Q: The target is a DUF2187 domain-containing protein from Lactobacillales: MAKDFEDYLTKEEGKMFYFAFLDGKTLVGKLEKVKRYNFVVKRKDKAIHIFKSSLKYMYEVPEKE

The starting antibody Fv, numbered sequentially along each chain, is: VH: EVQLVQSGAEVKKPGASVKVSCKASGYNFTYNQYHWVRQAPGQGLEWIGGIAPAIGLIVYRRKFQGRVTMTADTSTSTVYMELSSLRSEDTAVYYCARLLYGVQGFVWGQGTLVTVSS VL: DVQVTQSPSSLSASVGDRVTITCRSSQSTSDFGGIDLLSWYLHKPGKAPQLLIYEASERASGVPDRFSGSGSGTDFTLTISSLQPEDFATYYCMQALDLPRTFGQGTKVEIK

This is the structural model for those sequences.
Amino acid sequence: MAKDFEDYLTKEEGKMFYFAFLDGKTLVGKLEKVKRYNFVVKRKDKAIHIFKSSLKYMYEVPEKE
Amino acid sequence: EVQLVQSGAEVKKPGASVKVSCKASGYNFTYNQYHWVRQAPGQGLEWIGGIAPAIGLIVYRRKFQGRVTMTADTSTSTVYMELSSLRSEDTAVYYCARLLYGVQGFVWGQGTLVTVSS
Amino acid sequence: DVQVTQSPSSLSASVGDRVTITCRSSQSTSDFGGIDLLSWYLHKPGKAPQLLIYEASERASGVPDRFSGSGSGTDFTLTISSLQPEDFATYYCMQALDLPRTFGQGTKVEIK
């Protein structure tokens, strides 16, 4: 039975993040769920599953513009 | 409201350096992303680079790599752009801008005219 | 780098005219959520550029209804439904999906 790794980003669920991808693309969205190998990110009304290995970096940003 | 206030106009000789400041007001400075864009006389807008102070991340457009340095001072809520080895084609209005993260559009400072003449 | 091309480079118009400016990106501007990261700016000499439209079609706060944006993917349009005296300016589109962020070459709207 495989054990889940605790990811410290789990406590950041529900916050807005800026995502920078290895290919140079960008995304801003809400971190909905931290999973073992991926994030679920809400972008407007769409849930996007992002493999952690596709990211160069990510960081929390203010929700209100 | 976002306000970005830039330092005043500069006149420089070829080979010199210039450092332009941009003071942000009215919200959390450290967690925003700031960019520099220039416009030479009769030309369009040209992105130079950007800085994210919260994580110390800086990205320069390749054309400017080696001549530009961007820094941030969180205690004064100010970002800086320094351009070295100035040439006449560096004569431009230099704008700072803040990225609106949710929409990824810019809010701009008033601009700083830098004139490079011999 | 993503190339962004505007058309026309300049135009002459009268107050009350409908003005249309196009912007084409060499690559899609759509992020993974299907949102086009294409913005439009108004710029007058001696003034800061002003954000008009973001996400291809969303009007920025305080921008009059006569400004509208449309398009998706690679092809976009800014429309001014009835040109006002304060609208004589240069207009730029910008793509924000990729770094470096890149601008169209600009469209100068001049008084006829």
């Amino acid at each position: 039975m495989a054990k889940d790794f605790e990811d410290y980003l789990t406590k950041e669920e529900g916050k807005m993040f800026y995502f920078a991808f290895l290919d140079g693309k960008t995304l801003v969205g809400k971190l909905e769920k931290v999973k073992r190998y991926n994030f679920v990110v809400k972008r407007k009304d769409k849930a996007i599953h992002i493999f952690k290995s596709s990211l160069k970096y990510m960081y929390e940003v203010p929700e209100k513009e | 409201e976002v306000q970005l206030v830039q330092s005043g106009a500069e006149v420089k000789k070829p080979g010199a350096s210039v450092k332009v400041s941009c003071k942000a007001s009215g919200y959390n400075f450290t967690y925003n992303q700031y960019h520099w864009v220039r416009q030479a006389p009769g030309q369009g807008l040209e992105w130079i680079g950007g800085i994210a102070p919260a994580i110390g991340l800086i990205v320069y457009r390749r054309k400017f790599q080696g001549r530009v340095t961007m820094t941030a001072d969180t205690s004064t809520s100010t970002v800086y752009m320094e351009l070295s080895s100035l040439r006449s084609e560096d004569t431009a209005v230099y704008y700072c801008a803040r990225l609106l993260y949710g929409v990824q559009g810019f809010v701009w400072g008033q601009g700083t005219l830098v004139t490079v003449s011999s | 780098d993503v190339q962004v091309t505007q058309s026309p480079s300049s135009l002459s118009a009268s107050v009350g005219d409908r003005v249309t400016i196009t912007c084409r990106s060499s690559q899609s501007t759509s992020d993974f959520g299907g949102i086009d990261l294409l913005s439009w700016y108004l710029h007058k000499p001696g003034k800061a550029p002003q954000l008009l439209i973001y996400e291809a079609s969303e009007r920025a706060s305080g921008v009059p209804d006569r400004f509208s944006g449309s398009g998706s993917g690679t092809d976009f349009t800014l429309t001014i439904s009835s040109l006002q005296p304060e609208d004589f300016a240069t207009y730029y589109c910008m793509q924000a999906l990729d770094l470096p962020r890149t601008f169209g070459q600009g469209t100068k709207v001049e008084i006829k």

A: Every structure and every effect on binding discussed here is a computed prediction, not a measurement.

Q: How does the mutant with VH Q104V and VL F32W/L97Q fare?

A: The calculation strongly disfavors it. Originally, VH Gln104 hydrogen-bonds to target Thr26 and touches Val28, VL Phe32 rests against target Phe21 and Ile48, and VL Leu97 lies along target Lys25 while pairing its backbone with Thr26. The mutant has no reliable modelled pose, so the damage cannot be traced to any one replacement.

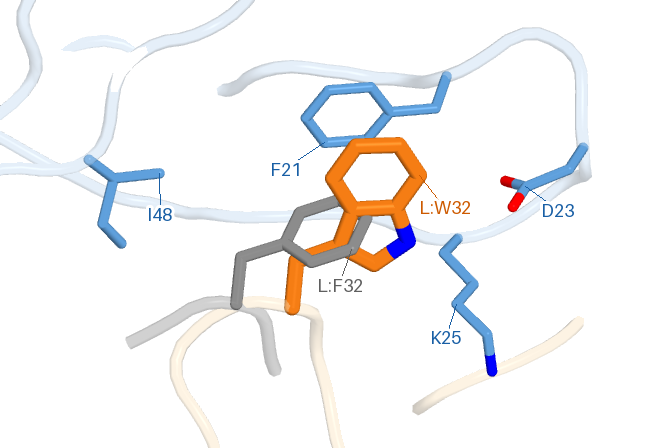
VL F32W is shown with the old side chain gray, the new one orange, and target Phe21, Asp23, Lys25 and Ile48 blue. Each close-up shows one of several predicted models, with close polar atoms joined by dashes; the description keeps to bonds found in a majority of the models.

Q: What about VH A52L/G102L with VL G34V?

A: This mutant is disfavored relative to the start. VH Leu52 meets target Tyr59 as alanine does. VH Leu102 keeps glycine's backbone hydrogen bond to target Glu65, leans against that residue and adds a backbone bond to Arg43. VL Val34 reaches target Arg43, Lys46 and Ile48. However, VH Ile55 loses target Tyr59, and VH Gln104 loses target Thr26 and Val28, so the added bulk may displace existing contacts.

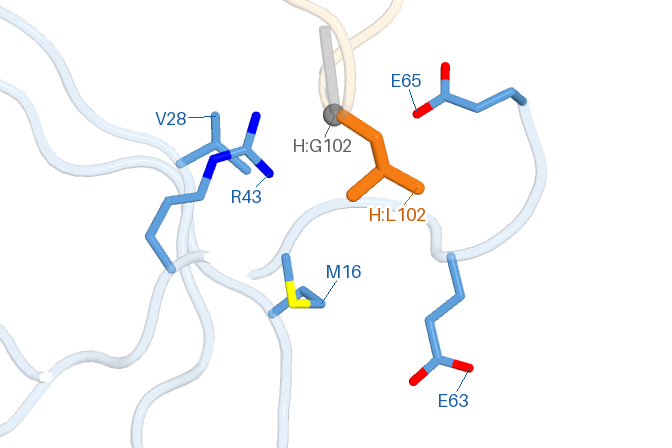
VH G102L is shown with target Met16, Val28, Arg43, Glu63 and Glu65.

Q: And VH Y31K/L100E with VL G33D?

A: It is heavily disfavored, and cannot be placed on the target with confidence. In the starting design, VH Tyr31 covers target Pro62, VH Leu100 grazes target Glu65, and VL Gly33 lies near target Leu27, Arg43, Lys46 and Ile48. Losing the ring, bringing like charges together or burying an aspartate could each be costly.

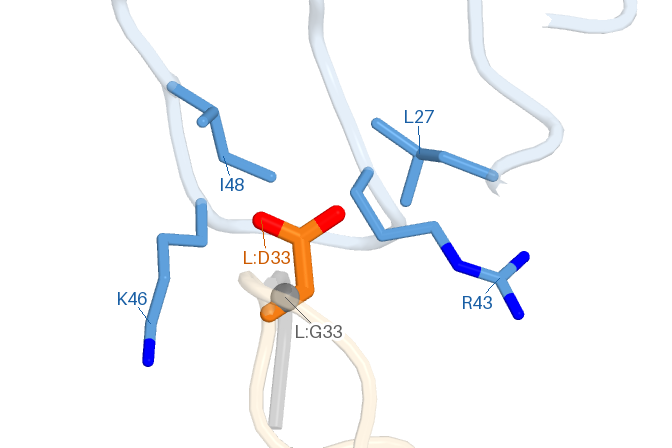
VL G33D is laid onto the earlier design's pose, beside target Leu27, Arg43, Lys46 and Ile48.

Q: What does VH Q104N do alone?

A: The calculation disfavors it by a wide margin. Asparagine keeps the amide but is a carbon shorter, and no dependable pose emerges. Glutamine's reach toward target Thr26 and Val28 may be what matters, which would also fit the earlier valine mutant.

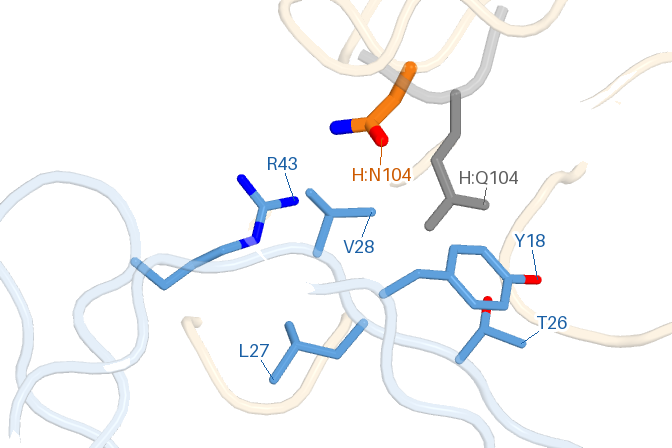
VH Q104N is shown with target Tyr18, Thr26, Leu27, Val28 and Arg43.

Q: How about VH I55L/Y101H with VL I35T?

A: That combination is strongly disfavored, and its placement is uncertain. VH Tyr101 normally nestles against target Tyr18, Val61 and Pro62 and hydrogen-bonds to Tyr59, a span that the smaller histidine may not cover. But VH Ile55, against target Tyr59, and VL Ile35, against target Arg43 and Lys44, change too, so the cause stays open.

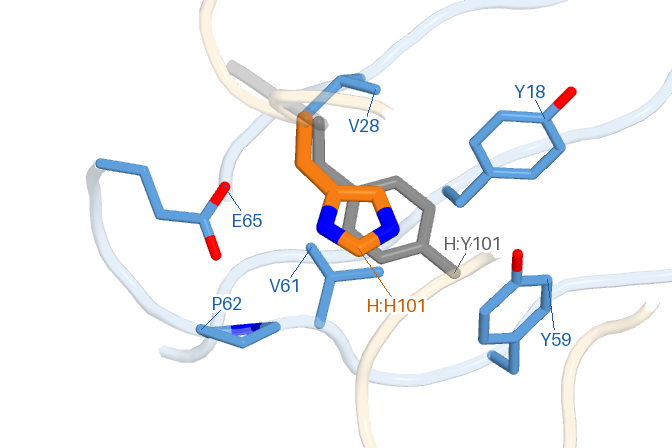
VH Y101H is shown among target Tyr18, Tyr59, Val61, Pro62 and Glu65.

Q: What happens with VH A54P?

A: The calculation is essentially indifferent. Neither alanine nor proline makes a lasting contact with the target here, and the starting design remains the running best.

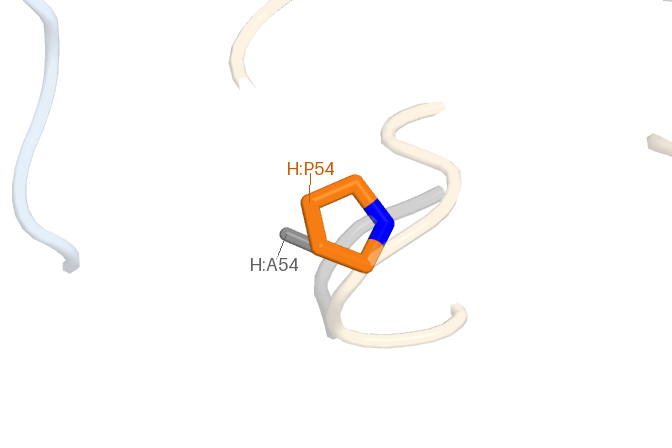
VH A54P is shown with no target residue close enough to draw.

Q: And VL G34V by itself?

A: It is disfavored. Glycine only brushes target Lys46, whereas valine presses against Arg43, Lys44, Lys46 and Ile48. Hydrogen bonding to target Thr26 also rearranges, with VH Gln104 and the VL Ala96 backbone letting go and VL Arg101 stepping in. A branched side chain may shift how this glycine-containing loop sits.

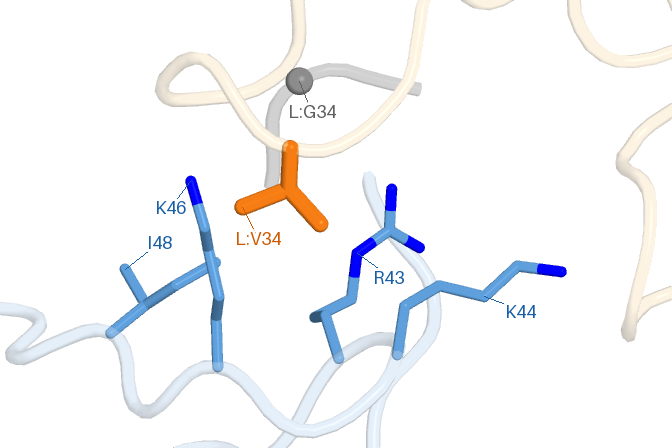
VL G34V is shown with target Arg43, Lys44, Lys46 and Ile48.

Q: What comes of VH L57W?

A: The calculation disfavors this replacement. Leucine lies against target Tyr57, and tryptophan may be too large for that spot, though there is no trustworthy pose to confirm it.

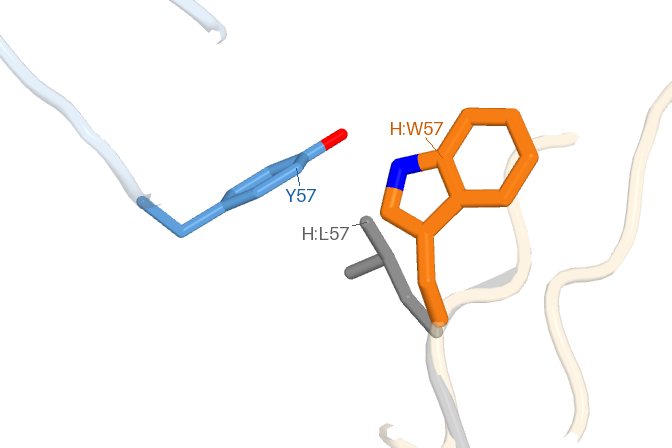
VH L57W is shown beside target Tyr57.

Q: How does VH L100F with VL G33Y/R101Y compare?

A: It is strongly disfavored. The original residues only skim the target: VH Leu100 at Glu65, VL Gly33 around Leu27 and Ile48, and VL Arg101 at Tyr18. The new rings might crowd the interface, but without a settled pose the contacts offer no explanation.

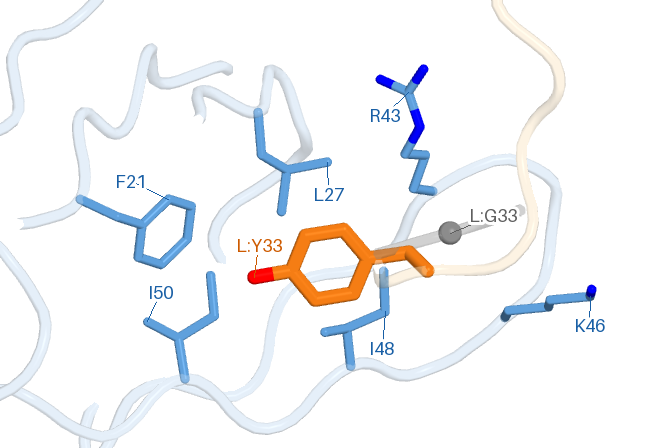
VL G33Y is shown with target Phe21, Leu27, Arg43, Lys46, Ile48 and Ile50.

Q: What if VL G33Y is the only replacement?

A: It is disfavored, though less severely. Tyrosine turns glycine's glancing contacts into packing against target Leu27, Val41 to Arg43 and Lys46 to Ile48, and hydrogen-bonds to the Val41 backbone. Elsewhere, VL Arg101 again replaces VH Gln104 in bonding to target Thr26. The richer contacts do not explain the result; perhaps the loop needs glycine's backbone freedom.

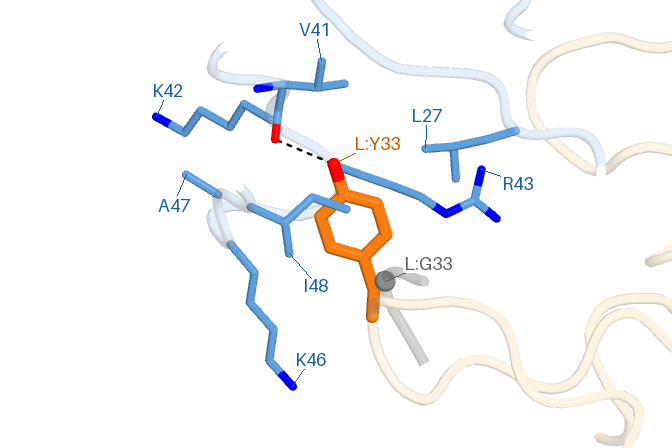
VL G33Y is shown with target Leu27, Val41, Lys42, Arg43, Lys46, Ala47 and Ile48.

Q: What about VH N32Y/A54P/G102L?

A: The calculation strongly favors it, and it becomes the running best. VH Tyr32 settles against target Pro62, which asparagine hardly reaches. VH Pro54 now meets target Tyr59, and VH Leu102 adds packing against target Glu65 while keeping the backbone hydrogen bond. VH Ile55, VH Leu100 and VL Leu99 gain contact with target Tyr57, Glu65 and Thr26, respectively. In exchange, VH Ala52 leaves target Tyr59, VH Tyr101 leaves target Pro62, and VH Gln104 loses its bond to target Thr26, which therefore seems dispensable.

Aromatic rings and prolines stack well, so better nonpolar coverage is a plausible reason. No single replacement earns the credit, since A54P alone is neutral and the others are not isolated.

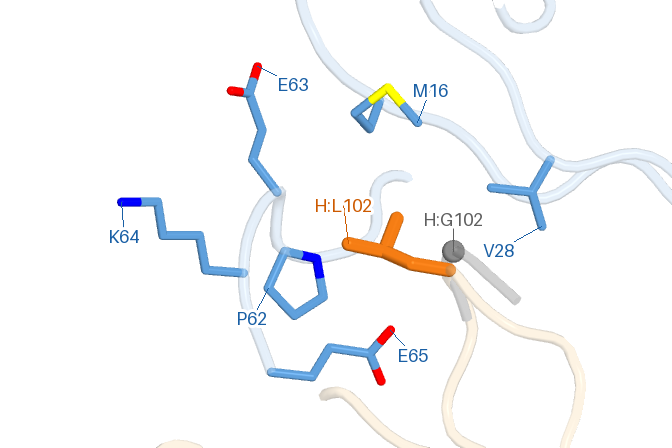
VH G102L is shown with target Met16, Val28 and Pro62 to Glu65.

Q: With those replacements carried forward, what does VL D31L do?

A: It is strongly disfavored against the running best. Aspartate touches target Leu27 and forms a salt bridge with Arg43. Leucine keeps Leu27 and adds target Phe21 and Lys25, but cannot pair with a charge. VL Phe32 also loses target Phe21, VH Pro54 loses target Tyr59, and VL Arg101 loses a hydrogen bond to target Tyr18. The new packing apparently cannot make up for the salt bridge and these shifts.

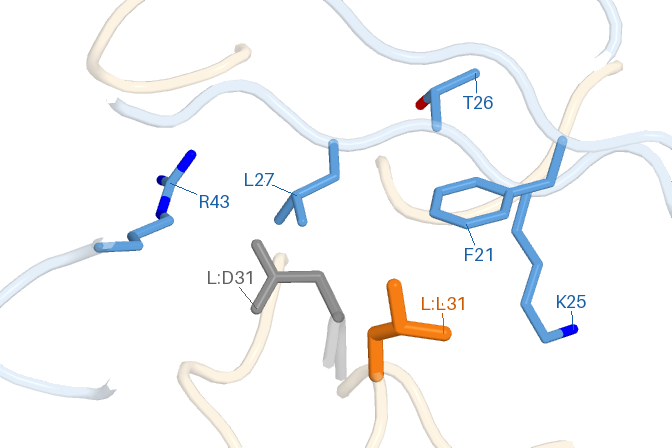
VL D31L is shown with target Phe21, Lys25, Thr26, Leu27 and Arg43.

Q: And VL I35Q/E55L/L97H?

A: The calculation heavily disfavors it. VL Gln35 gains a hydrogen bond to target Arg43 but gives up isoleucine's contact with Lys44. VL Leu55 abandons glutamate's salt bridges to those same residues. VL His97 still touches target Lys25, yet its backbone bonding to Thr26 disappears, as does that of VL Ala96. Lost charge pairing and lost backbone pairing are both plausible causes.

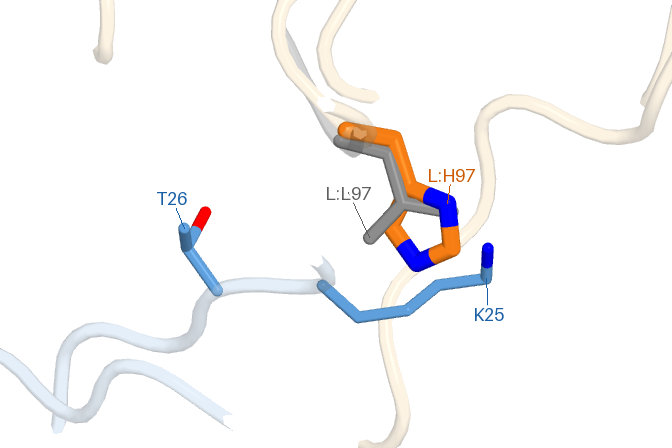
VL L97H is shown beside target Lys25 and Thr26.

Q: How does VL F32V/I35W/A96H turn out?

A: It is strongly disfavored, with no convincing pose. Valine removes the ring facing target Phe21 and Ile48, tryptophan adds bulk beside target Arg43 and Lys44, and histidine enlarges a residue whose backbone bonds to target Thr26. Any of these could spoil the fit.

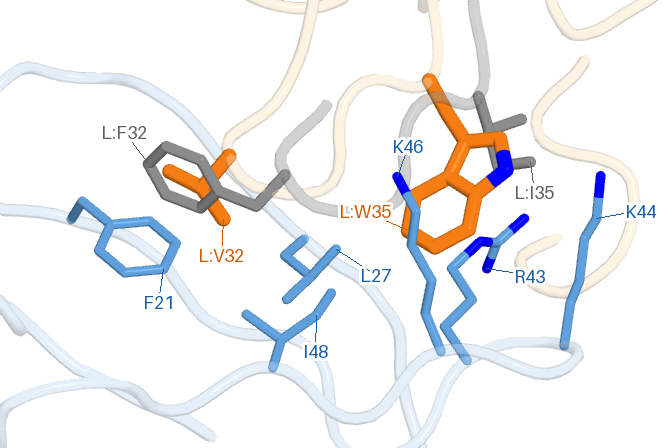
VL F32V/I35W is shown with target Phe21, Leu27, Arg43, Lys44, Lys46 and Ile48.

Q: What is the effect of VH P53L?

A: It is favored by the calculation and becomes the running best. Neither proline nor leucine holds a contact with the target. Elsewhere, VH Tyr32 gains target Glu65 as VH Leu100 loses it, VH Tyr101 regains target Pro62, and VL Leu99 closes against target Gly24. The benefit looks indirect, perhaps from relaxing a loop that otherwise has consecutive prolines.

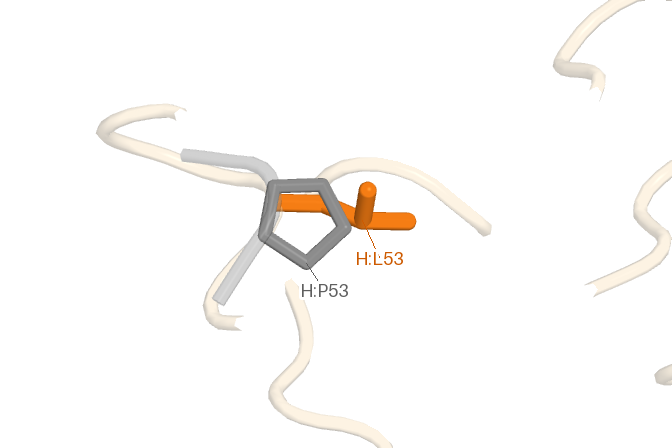
VH P53L is shown with no target residue near enough to draw.

Q: Which design is best overall?

A: The one carrying VH N32Y/P53L/A54P/G102L, with VL unchanged. It is strongly favored over the start, and its interface is predicted with confidence: VH: EVQLVQSGAEVKKPGASVKVSCKASGYNFTYYQYHWVRQAPGQGLEWIGGIALPIGLIVYRRKFQGRVTMTADTSTSTVYMELSSLRSEDTAVYYCARLLYLVQGFVWGQGTLVTVSS VL: DVQVTQSPSSLSASVGDRVTITCRSSQSTSDFGGIDLLSWYLHKPGKAPQLLIYEASERASGVPDRFSGSGSGTDFTLTISSLQPEDFATYYCMQALDLPRTFGQGTKVEIK

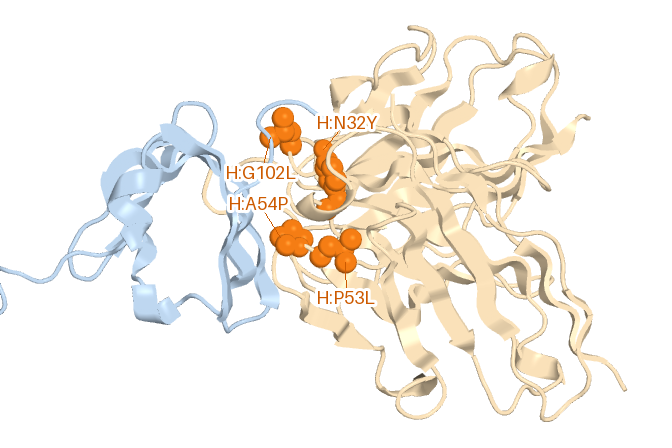
The whole final complex is shown with the target pale blue, the binder pale orange and the side chains that differ from the start as orange spheres.

Q: So what does this target want from a binder?

A: The predictions favor aromatic and nonpolar VH side chains along the target's stretch from Tyr57 to Glu65. VH Tyr31, Tyr32 and Tyr101 surround target Pro62, VH Pro54, Ile55 and Leu57 cover target Tyr57 and Tyr59, and VH Leu102 meets target Glu65. Leucine is preferred to proline at VH 53 in this setting, and glutamine to asparagine at VH 104, beside target Val28.

In VL, they favor acids facing the target's basic residues: Asp31 and Glu55 at target Arg43, Glu55 also at Lys44, and probably the unvaried Asp98 at Lys25. The best design also keeps VL Phe32 against target Phe21 and Ile48, VL Ile35 against target Arg43 and Lys44, and backbone bonds from VL Ala96 and Leu97 to target Thr26 and from VL Leu99 to target Gly24.

They disfavor trading salt bridges for leucines, shortening VH Gln104, and adding bulk at VH Leu57 or at VL Gly33 and Gly34, even where a larger side chain touches more of the target.